Fitting a minibinder to an arginine-rich site on a Nocardia protein

An arginine, the first of an adjacent pair in a loop near the end of the chain, stood out on the surface of the target, a DUF2000 domain-containing protein from Nocardia. It offered a binder a positive charge, a long stalk to lean against and a backbone open to hydrogen bonding. Every structure and outcome here was computed, and no affinity was measured.

The target, possibly one domain of the full protein: MKLYVVINRLLREDPGRAINVAAHAMAGLVAKAACKAPDLLQAMAFIDYPDASGTSHDFISAHGLIVLSAKTGQLKTLRRTFTEQDVHSIDFCDGMLDGSTDEQLARVAATPEEDIVPLCVAAFGPVDTIDPHTRRLSLWR

The starting minibinder, 81 residues long: MIFSERFIDRLKARAAKTSNPNLKEHLGLLVEDSEAINADPDASQEDRIDIKGSIEYQLLIADLSPDDRAALESLKEDLAQ

In silico complex, binder last:
């Protein structure tokens, strides 16, 4: 089992925005598991890391997190594939940046799916299920 | 040209030599991608970064023999320049 974050390479020129989008997507992935898939949340293996003084540093997943780069078309394909294979995943699209929540909701609602630009896809699942669809991609740089 | 003929020939040579079937397939795809990028007038440094990152990802996740690992590290270094 691993955590995956695949970031649109368009954001390479704006690393602060790339970090923001990736952090939102990962938080949404975990929140979706907490609300809709509690066994999957358990499988994410969030654990405490107590230090020598016994102070808790909680919670971080014990699974690896892989951060990848992809083009817009690759992200669209990945999102469709994960939906078709029932992979626990979410996307973050360009309409979710900037403005108020109400403005973001209106902007996304006015956009047909083919015009959505995915900025990130986050996923959690078995390595054998996810790696065939991500192994051609690049580490985020 | 984004990728030299020497770089592409080294990808082909490792693909022919490796006994790892997943690496052989991946190297074949890298050859195809590198040749397509060289033929693309709109190709840029971002495409070079992507090919290097793909090699780095294989170094991270693949079950590599010492010879295959050394070859991929060398290929990665060629792209760092």
């Amino acid at each position: 089992m691993k955590l995956y974050v695949v970031i649109n390479r368009l954001l390479r020129e704006d690393p602060g925005r790339a970090i923001n989008v990736a952090a939102h997507a990962m938080a949404g992935l975990v929140a979706k598991a907490a609300c809709k898939a509690p066994d999957l949340l358990q499988a994410m293996a969030f654990i405490d890391y107590p230090d020598a003084s016994g102070t808790s540093h909680d919670f971080i997943s014990a699974h690896g997190l892989i951060v990848l780069s992809a083009k817009t078309g690759q992200l669209k394909t990945l999102r469709r594939t994960f939906t078709e294979q029932d992979v626990h995943s979410i996307d973050f699209c360009d309409g979710m940046l900037d403005g108020s929540t109400d403005e973001q909701l209106a902007r996304v609602a006015a956009t047909p799916e083919e015009d959505i630009v995915p900025l990130c896809v986050a996923a959690f699942g078995p390595v054998d299920t996810i790696d065939p669809h991500t192994r051609r991609l690049s580490l985020w740089r | 040209m984004i990728f030299s003929e020497r770089f592409i020939d080294r990808l082909k040579a490792r693909a022919a030599k490796t006994s790892n079937p997943n690496l052989k397939e991946h190297l074949g795809l890298l050859v195809e991608d590198s040749e397509a990028i060289n033929a693309d007038p709109d190709a840029s440094q971002e495409d070079r970064i992507d090919i290097k990152g793909s090699i780095e990802y294989q170094l991270l996740i693949a079950d590599l023999s010492p010879d295959d690992r050394a070859a991929l590290e060398s290929l990665k270094e060629d792209l760092a320049q």

That arginine was R135, and its loop continued through R136, L137, S138 and L139 to R141. Nearby, the target displayed R9 and R12 on a helix, K71 on another loop, and I66 and L68 on a strand. From the binder's second helix, E25 formed a salt bridge with R135, while D33 paired with R136 and L29 rested against it.

On the binder's third helix, E46 paired with the target's R12, D47 with R9 and K71, D50 with R9 and R12, and E56 with R141. The binder's G53 made a backbone-to-backbone hydrogen bond with L139, Q58 bonded to the backbone of R135, and Y57 lay against I66, L68, R135 and L139. A script chose substitutions in the binder, and each trial was compared with the template, meaning the best design up to that point.

The binder bearing N20D and I49L, in trial 1, was predicted to outperform the starting design. Loop position 20 had no lasting contact with the target in either form. On the third helix, I49 had grazed the target's R12 and R141, whereas L49 grazed S138. The binder's N22 and H26 settled against R135, and D50 lost a backbone hydrogen bond to S138. Leucine generally suits a helix better than isoleucine, and the added negative charge may have suited this basic site, but neither substitution was tested alone. Both entered the template.

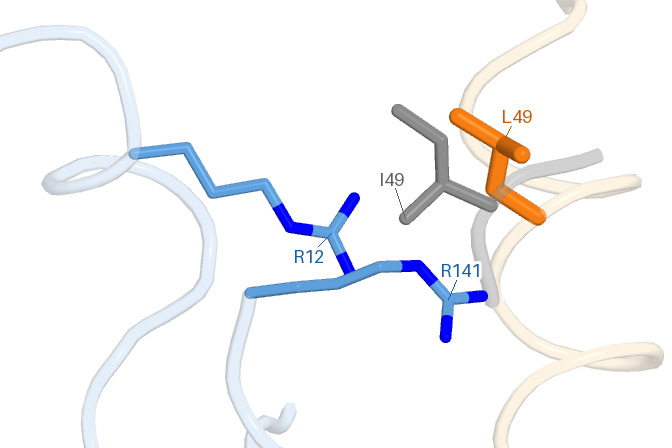
I49L is shown with the target's R12 and R141, with the old side chain in gray, the new one in orange and target residues in blue. Dashes in these pictures mark polar contacts in a single prediction; some don't hold up in repeat predictions, and the text doesn't count them.

Trial 2 combined L49F and E56Q, a pair I'd call neutral for predicted binding. Where L49 had only brushed the target's S138, the larger F49 lay against R141. Q56 gave up the salt bridge that E56 had made with R141 and just reached L139. The binder's S54 and Y57 also gained hydrogen bonds, to the R135 backbone and T134 respectively. Gains and losses may have cancelled, and the template stayed as it was.

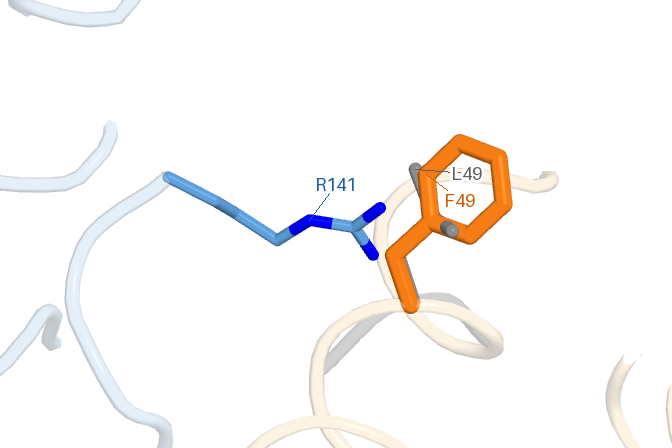
L49F is shown with the target's R141.

For D47M with L49I, in trial 3, the computed call was far worse. No reliable bound arrangement emerged. D47 had paired with the target's R9 and K71, which an uncharged methionine could not do. Since isoleucine had already occupied position 49 in the starting design, losing the aspartate was the likelier cause.

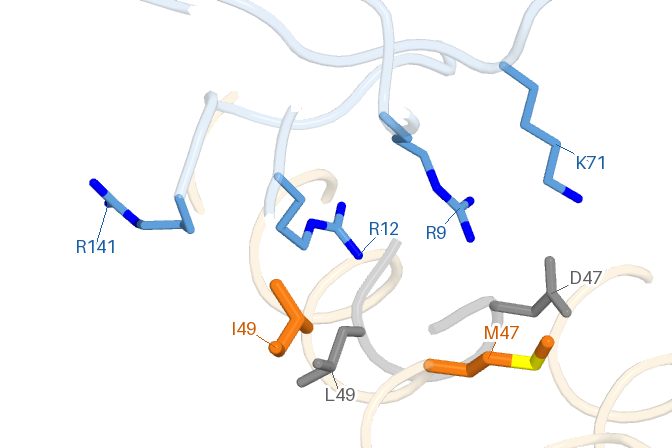
L49I and D47M are shown with the target's R9, R12, K71 and R141.

The binder bearing E46L and G53S, in trial 4, underperformed the template in the prediction. L46 leaned on the target's R12, but lacked the salt bridge to it and the backbone bond to R9 that E46 had made. S53 kept the backbone bond to L139 and added contact with S138 and L139. Despite some gains elsewhere, the binder's E25 and H26 let go of R135, and D47 let go of R9. The lost charge, a side chain where glycine had allowed close approach, or both could have been responsible.

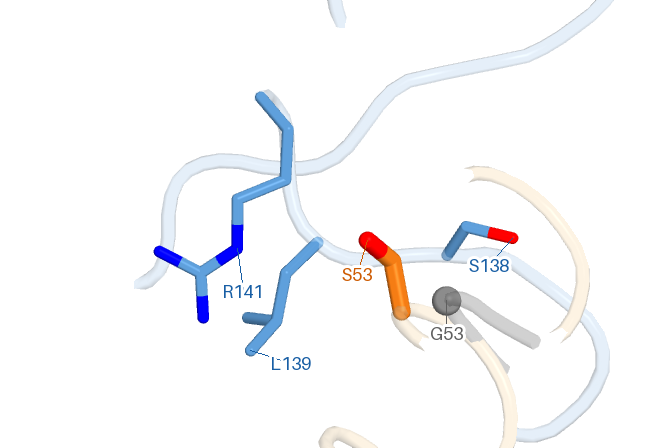
G53S is shown with the target's S138, L139 and R141.

I'd call S54A, tested alone in trial 5, a loser for predicted binding. The binder's S54, on the third helix, had hydrogen-bonded to the backbone of the target's R136. Alanine lacks the hydroxyl and only skimmed R136, L137 and S138. A new salt bridge between the binder's E46 and R9 did not make up the difference, suggesting that this small polar link mattered.

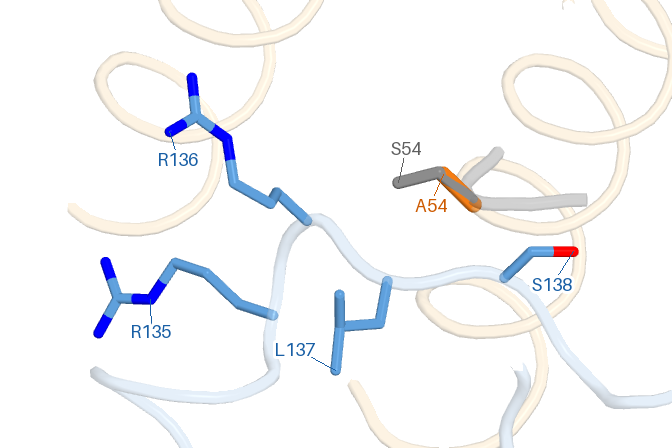
S54A is shown with the target's R135, R136, L137 and S138.

Trial 6 made E46N and D47R, and the predicted verdict was far worse. The model could not place this binder with confidence. E46 had paired with the target's R12, and D47 with R9 and K71. Neutralizing one acid and reversing the charge of the other plausibly turned attraction into repulsion.

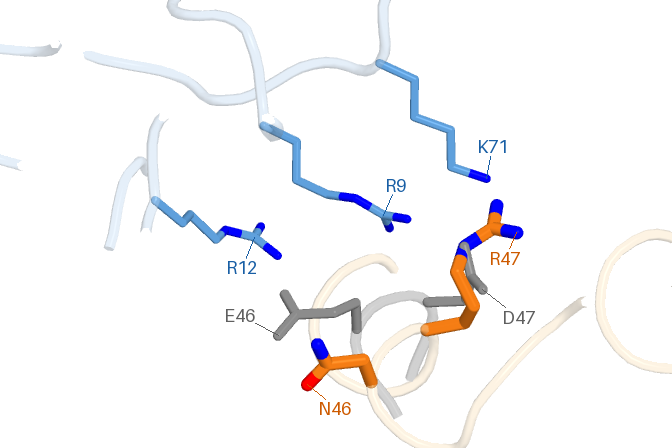
E46N and D47R are shown with the target's R9, R12 and K71, with the variant laid onto the earlier design's pose.

With M1S and D78E, the binder of trial 7 was predicted to outperform the template. Position 1 lay at the start of the chain and position 78 in the fourth helix, and neither held on to the target before or after. The contacts did not explain the gain. Both substitutions were carried forward.

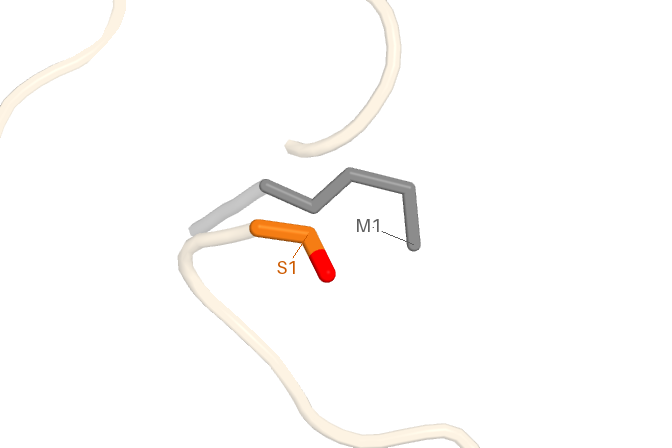
M1S is shown, with no target residue close enough to draw.

I'd call E56N, in trial 8, a heavy loser for predicted binding. E56 had paired with the target's R141, but the variant docked differently, leaving N56 faintly touching D115 and V117. Lost charge alone was an incomplete explanation, since E56Q had been tolerated alongside L49F. Asparagine is shorter and less comfortable in a helix than glutamine, which may have mattered, or F49 may have compensated in the earlier trial.

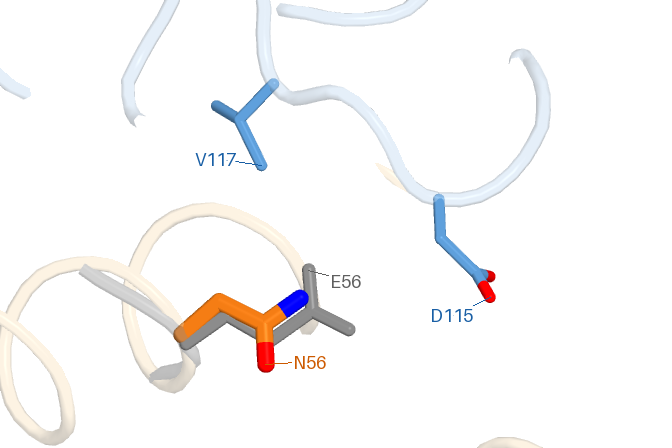
E56N is shown with the target's D115 and V117, with the old binder laid onto the new pose.

For F3V, in trial 9, the computed call was better. Neither phenylalanine nor valine at this loop position engaged the target persistently. On the binder's second helix, however, E32 gained a salt bridge with the target's R136. The effect was presumably indirect, by a route the contacts did not reveal. V3 joined the template.

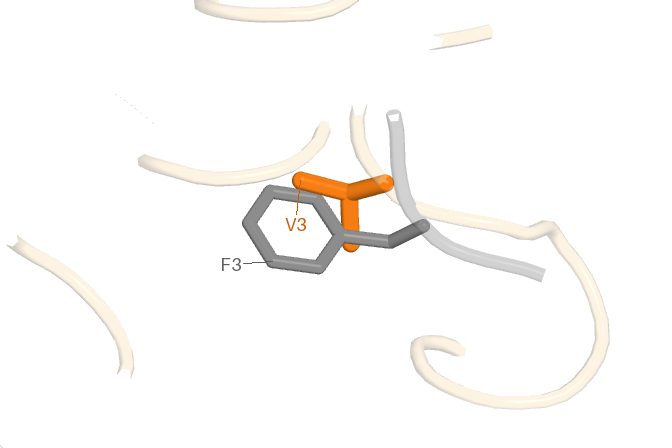
F3V is shown, with no target residue close enough to draw.

The binder bearing L29K and E56M, in trial 10, was predicted to fall far short of the template. It had no dependable placement on the target. L29 had rested against the target's R136, so lysine brought a positive charge toward another positive charge. E56 only brushed L139 in this template, making L29K the more obvious suspect, although trial 8 had shown that position 56 could also be sensitive.

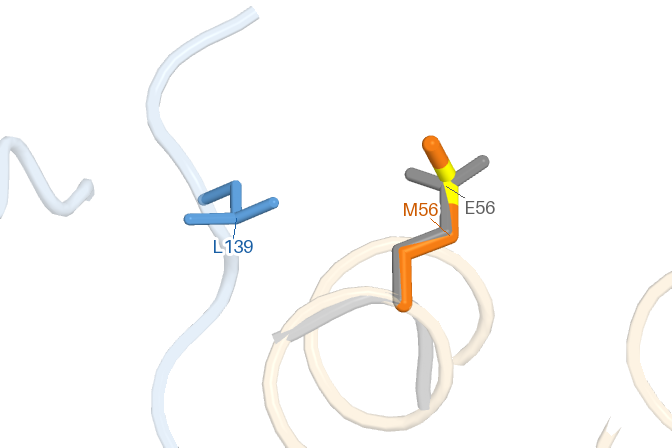
E56M is shown with the target's L139, with the variant laid onto the earlier design's pose.

Trial 11 paired D33Y with D50S, which I'd call a severe loss for predicted binding. Again the model found no convincing complex. D33 had paired with the target's R136, while D50 had paired with R9 and R12 and lain against S138. Tyrosine and serine can form hydrogen bonds but supply no negative charge, so both contacting helices probably lost an anchor at once.

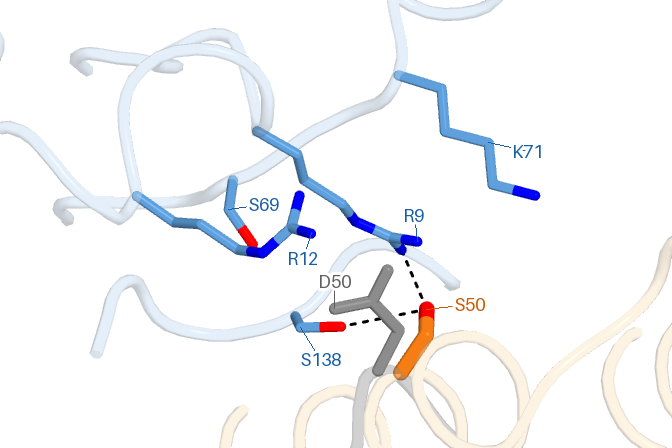
D50S is shown with the target's R9, R12, S69, K71 and S138.

For N22D with G53Q, in trial 12, the prediction came out worse. D22, on the second helix, kept its contact with the target's R135 and added a salt bridge. Q53 retained the backbone bond to L139 and pressed against S138 and R141. The binder's L49 and D50 also gained contacts with that loop, but L60 came away from L139. More contacts thus did not mean a better design. Together with trial 4, this hinted that position 53 preferred no side chain, though neither trial isolated it.

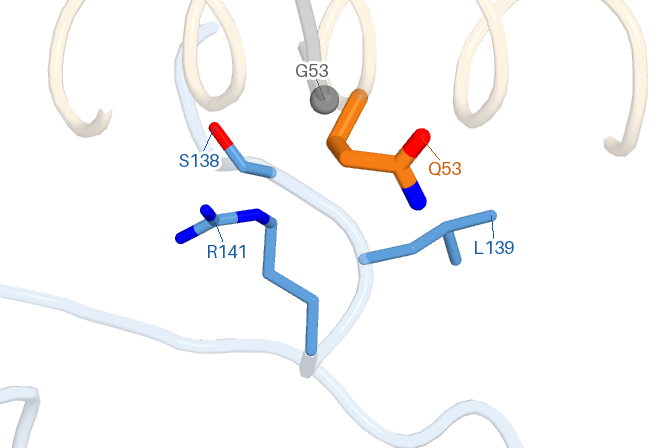
G53Q is shown with the target's S138, L139 and R141.

The binder bearing S54D, in trial 13, underperformed the template by a wide predicted margin. The serine's bond to the backbone of the target's R136 gave way to a backbone hydrogen bond with S138. New backbone bonds appeared at the binder's E46 and D50, but N22 and H26 left R135, and E32 left R136. Even at this basic site, an extra acid could hurt. As with S54A, the likely lesson was that the loop backbone suited a small hydroxyl, and aspartate, unlike serine, cannot normally donate a side-chain hydrogen bond.

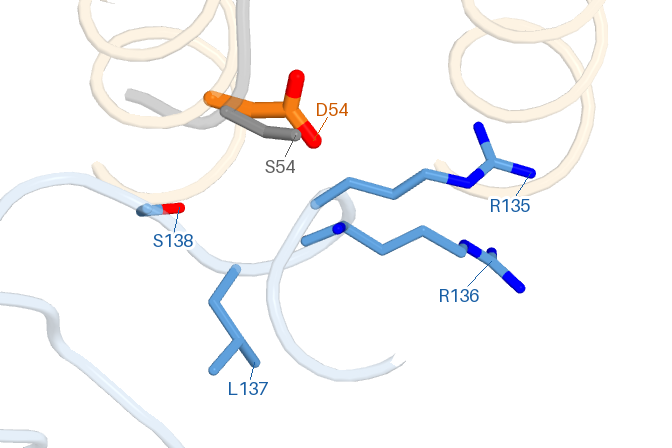
S54D is shown with the target's R135, R136, L137 and S138.

I'd call E32Q with D50Q, in trial 14, a large setback for predicted binding. Q32 merely grazed the target's R136, with which E32 had formed a salt bridge. Q50 lay against R9 and S138 and hydrogen-bonded to S69, but lost the ionic links to R9 and R12. The binder's D47 also parted from K71. New hydrogen bonds from H26 and S54 did not rescue the design, which suggested that polarity was a poor replacement for charge.

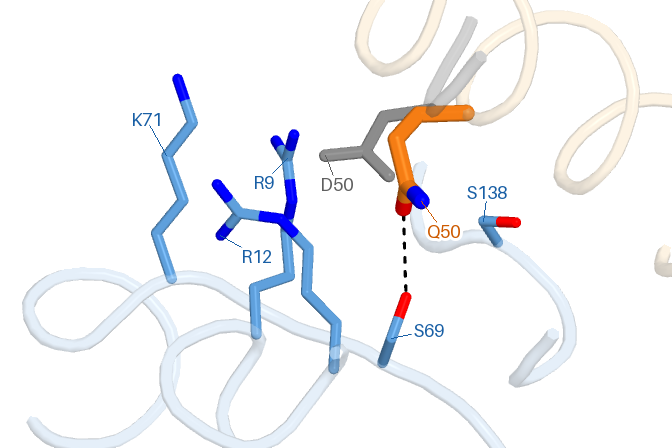
D50Q is shown with the target's R9, R12, S69, K71 and S138.

Trial 15 made G28N and L75F, and the computed call was better. These positions, in the second and fourth helices, had no sustained target contact before or after. Yet the third helix closed in on the target's R141: E46 gained a backbone hydrogen bond, L49 rested against it, and D50 gained a salt bridge. A change in the binder's own packing might have caused this, with no way to divide the credit. Both substitutions were kept.

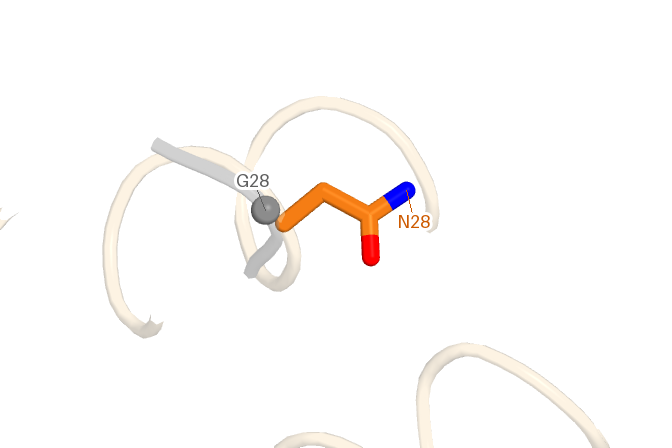
G28N is shown, with no target residue close enough to draw.

The binder bearing D50Y and I61M, in trial 16, was predicted to do far worse than the template. Y50 lay against the target's R9, S138 and R141 without the salt bridges that D50 had made to R9, R12 and R141. On the same helix, M61 fitted against K2, I66 and V127, where I61 had only skimmed K2, I66 and D131. The binder's E46 lost R141 and approached the like-charged E13, while D47 lost R9. The added packing apparently could not offset the disrupted charge network.

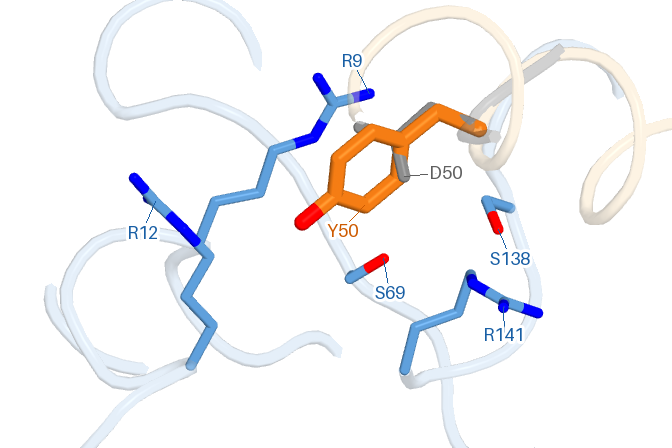
D50Y is shown with the target's R9, R12, S69, S138 and R141.

I'd call E32Y with E46L, in trial 17, a major loser for predicted binding. Y32 kept only a glancing contact with the target's R136 in place of a salt bridge. L46 rested on R12, giving up the glutamate's ionic links to R12 and R141 and its backbone bond to R141. The binder's E56 picked up R141, but D50 lost it, and S54 lost a bond to the R135 backbone. Trading acids for bulk probably weakened both helices' hold.

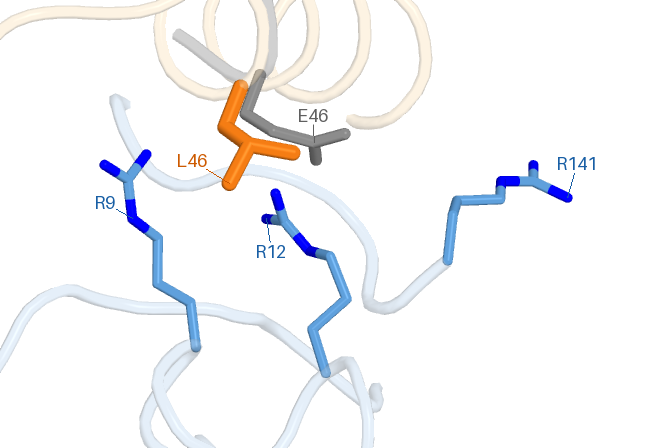
E46L is shown with the target's R9, R12 and R141.

The best design overall came from trial 15 and carried M1S, F3V, N20D, G28N, I49L, L75F and D78E. It was predicted to be far better than the start, with a confidently modelled interface, although among the changed positions only 49 touched the target.

The final sequence: SIVSERFIDRLKARAAKTSDPNLKEHLNLLVEDSEAINADPDASQEDRLDIKGSIEYQLLIADLSPDDRAALESFKEELAQ

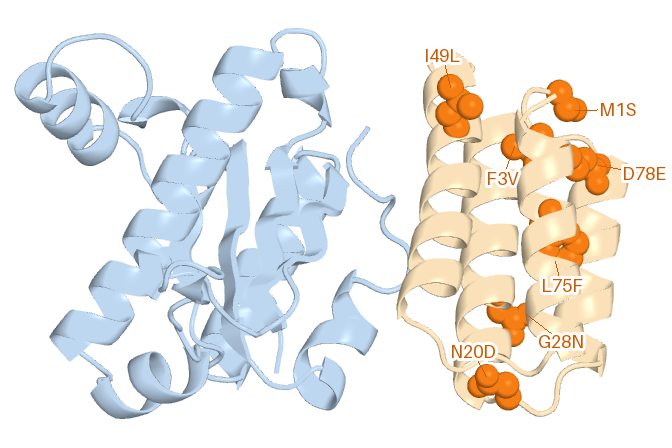
The final complex is shown with the target in pale blue, the binder in pale orange and the side chains that differ from the start as orange spheres.

The predictions favored a binder that met the target's arginines with well-placed acids. On the third helix, E46, D47 and D50 served the target's R9, R12, K71 and R141, and on the second, E25, E32 and D33 served R135 and R136. Close to the target's loop, they favored a small hydroxyl at binder position 54 and, less certainly, glycine at 53. The binder's L29, L49, Y57 and L60 supplied packing, with N22, H26 and Q58 also engaging R135, though several of these were never varied.

The changes to avoid, on the same computed evidence, were alanine or aspartate at 54, asparagine at 56, positive charges facing the arginines, and neutral replacements at 32, 33, 46, 47 and 50. The last two warnings rested on paired substitutions, so they described a pattern more firmly than any one residue's share. Every predicted improvement left those acids and S54 intact and changed the margins of the interface or positions away from it.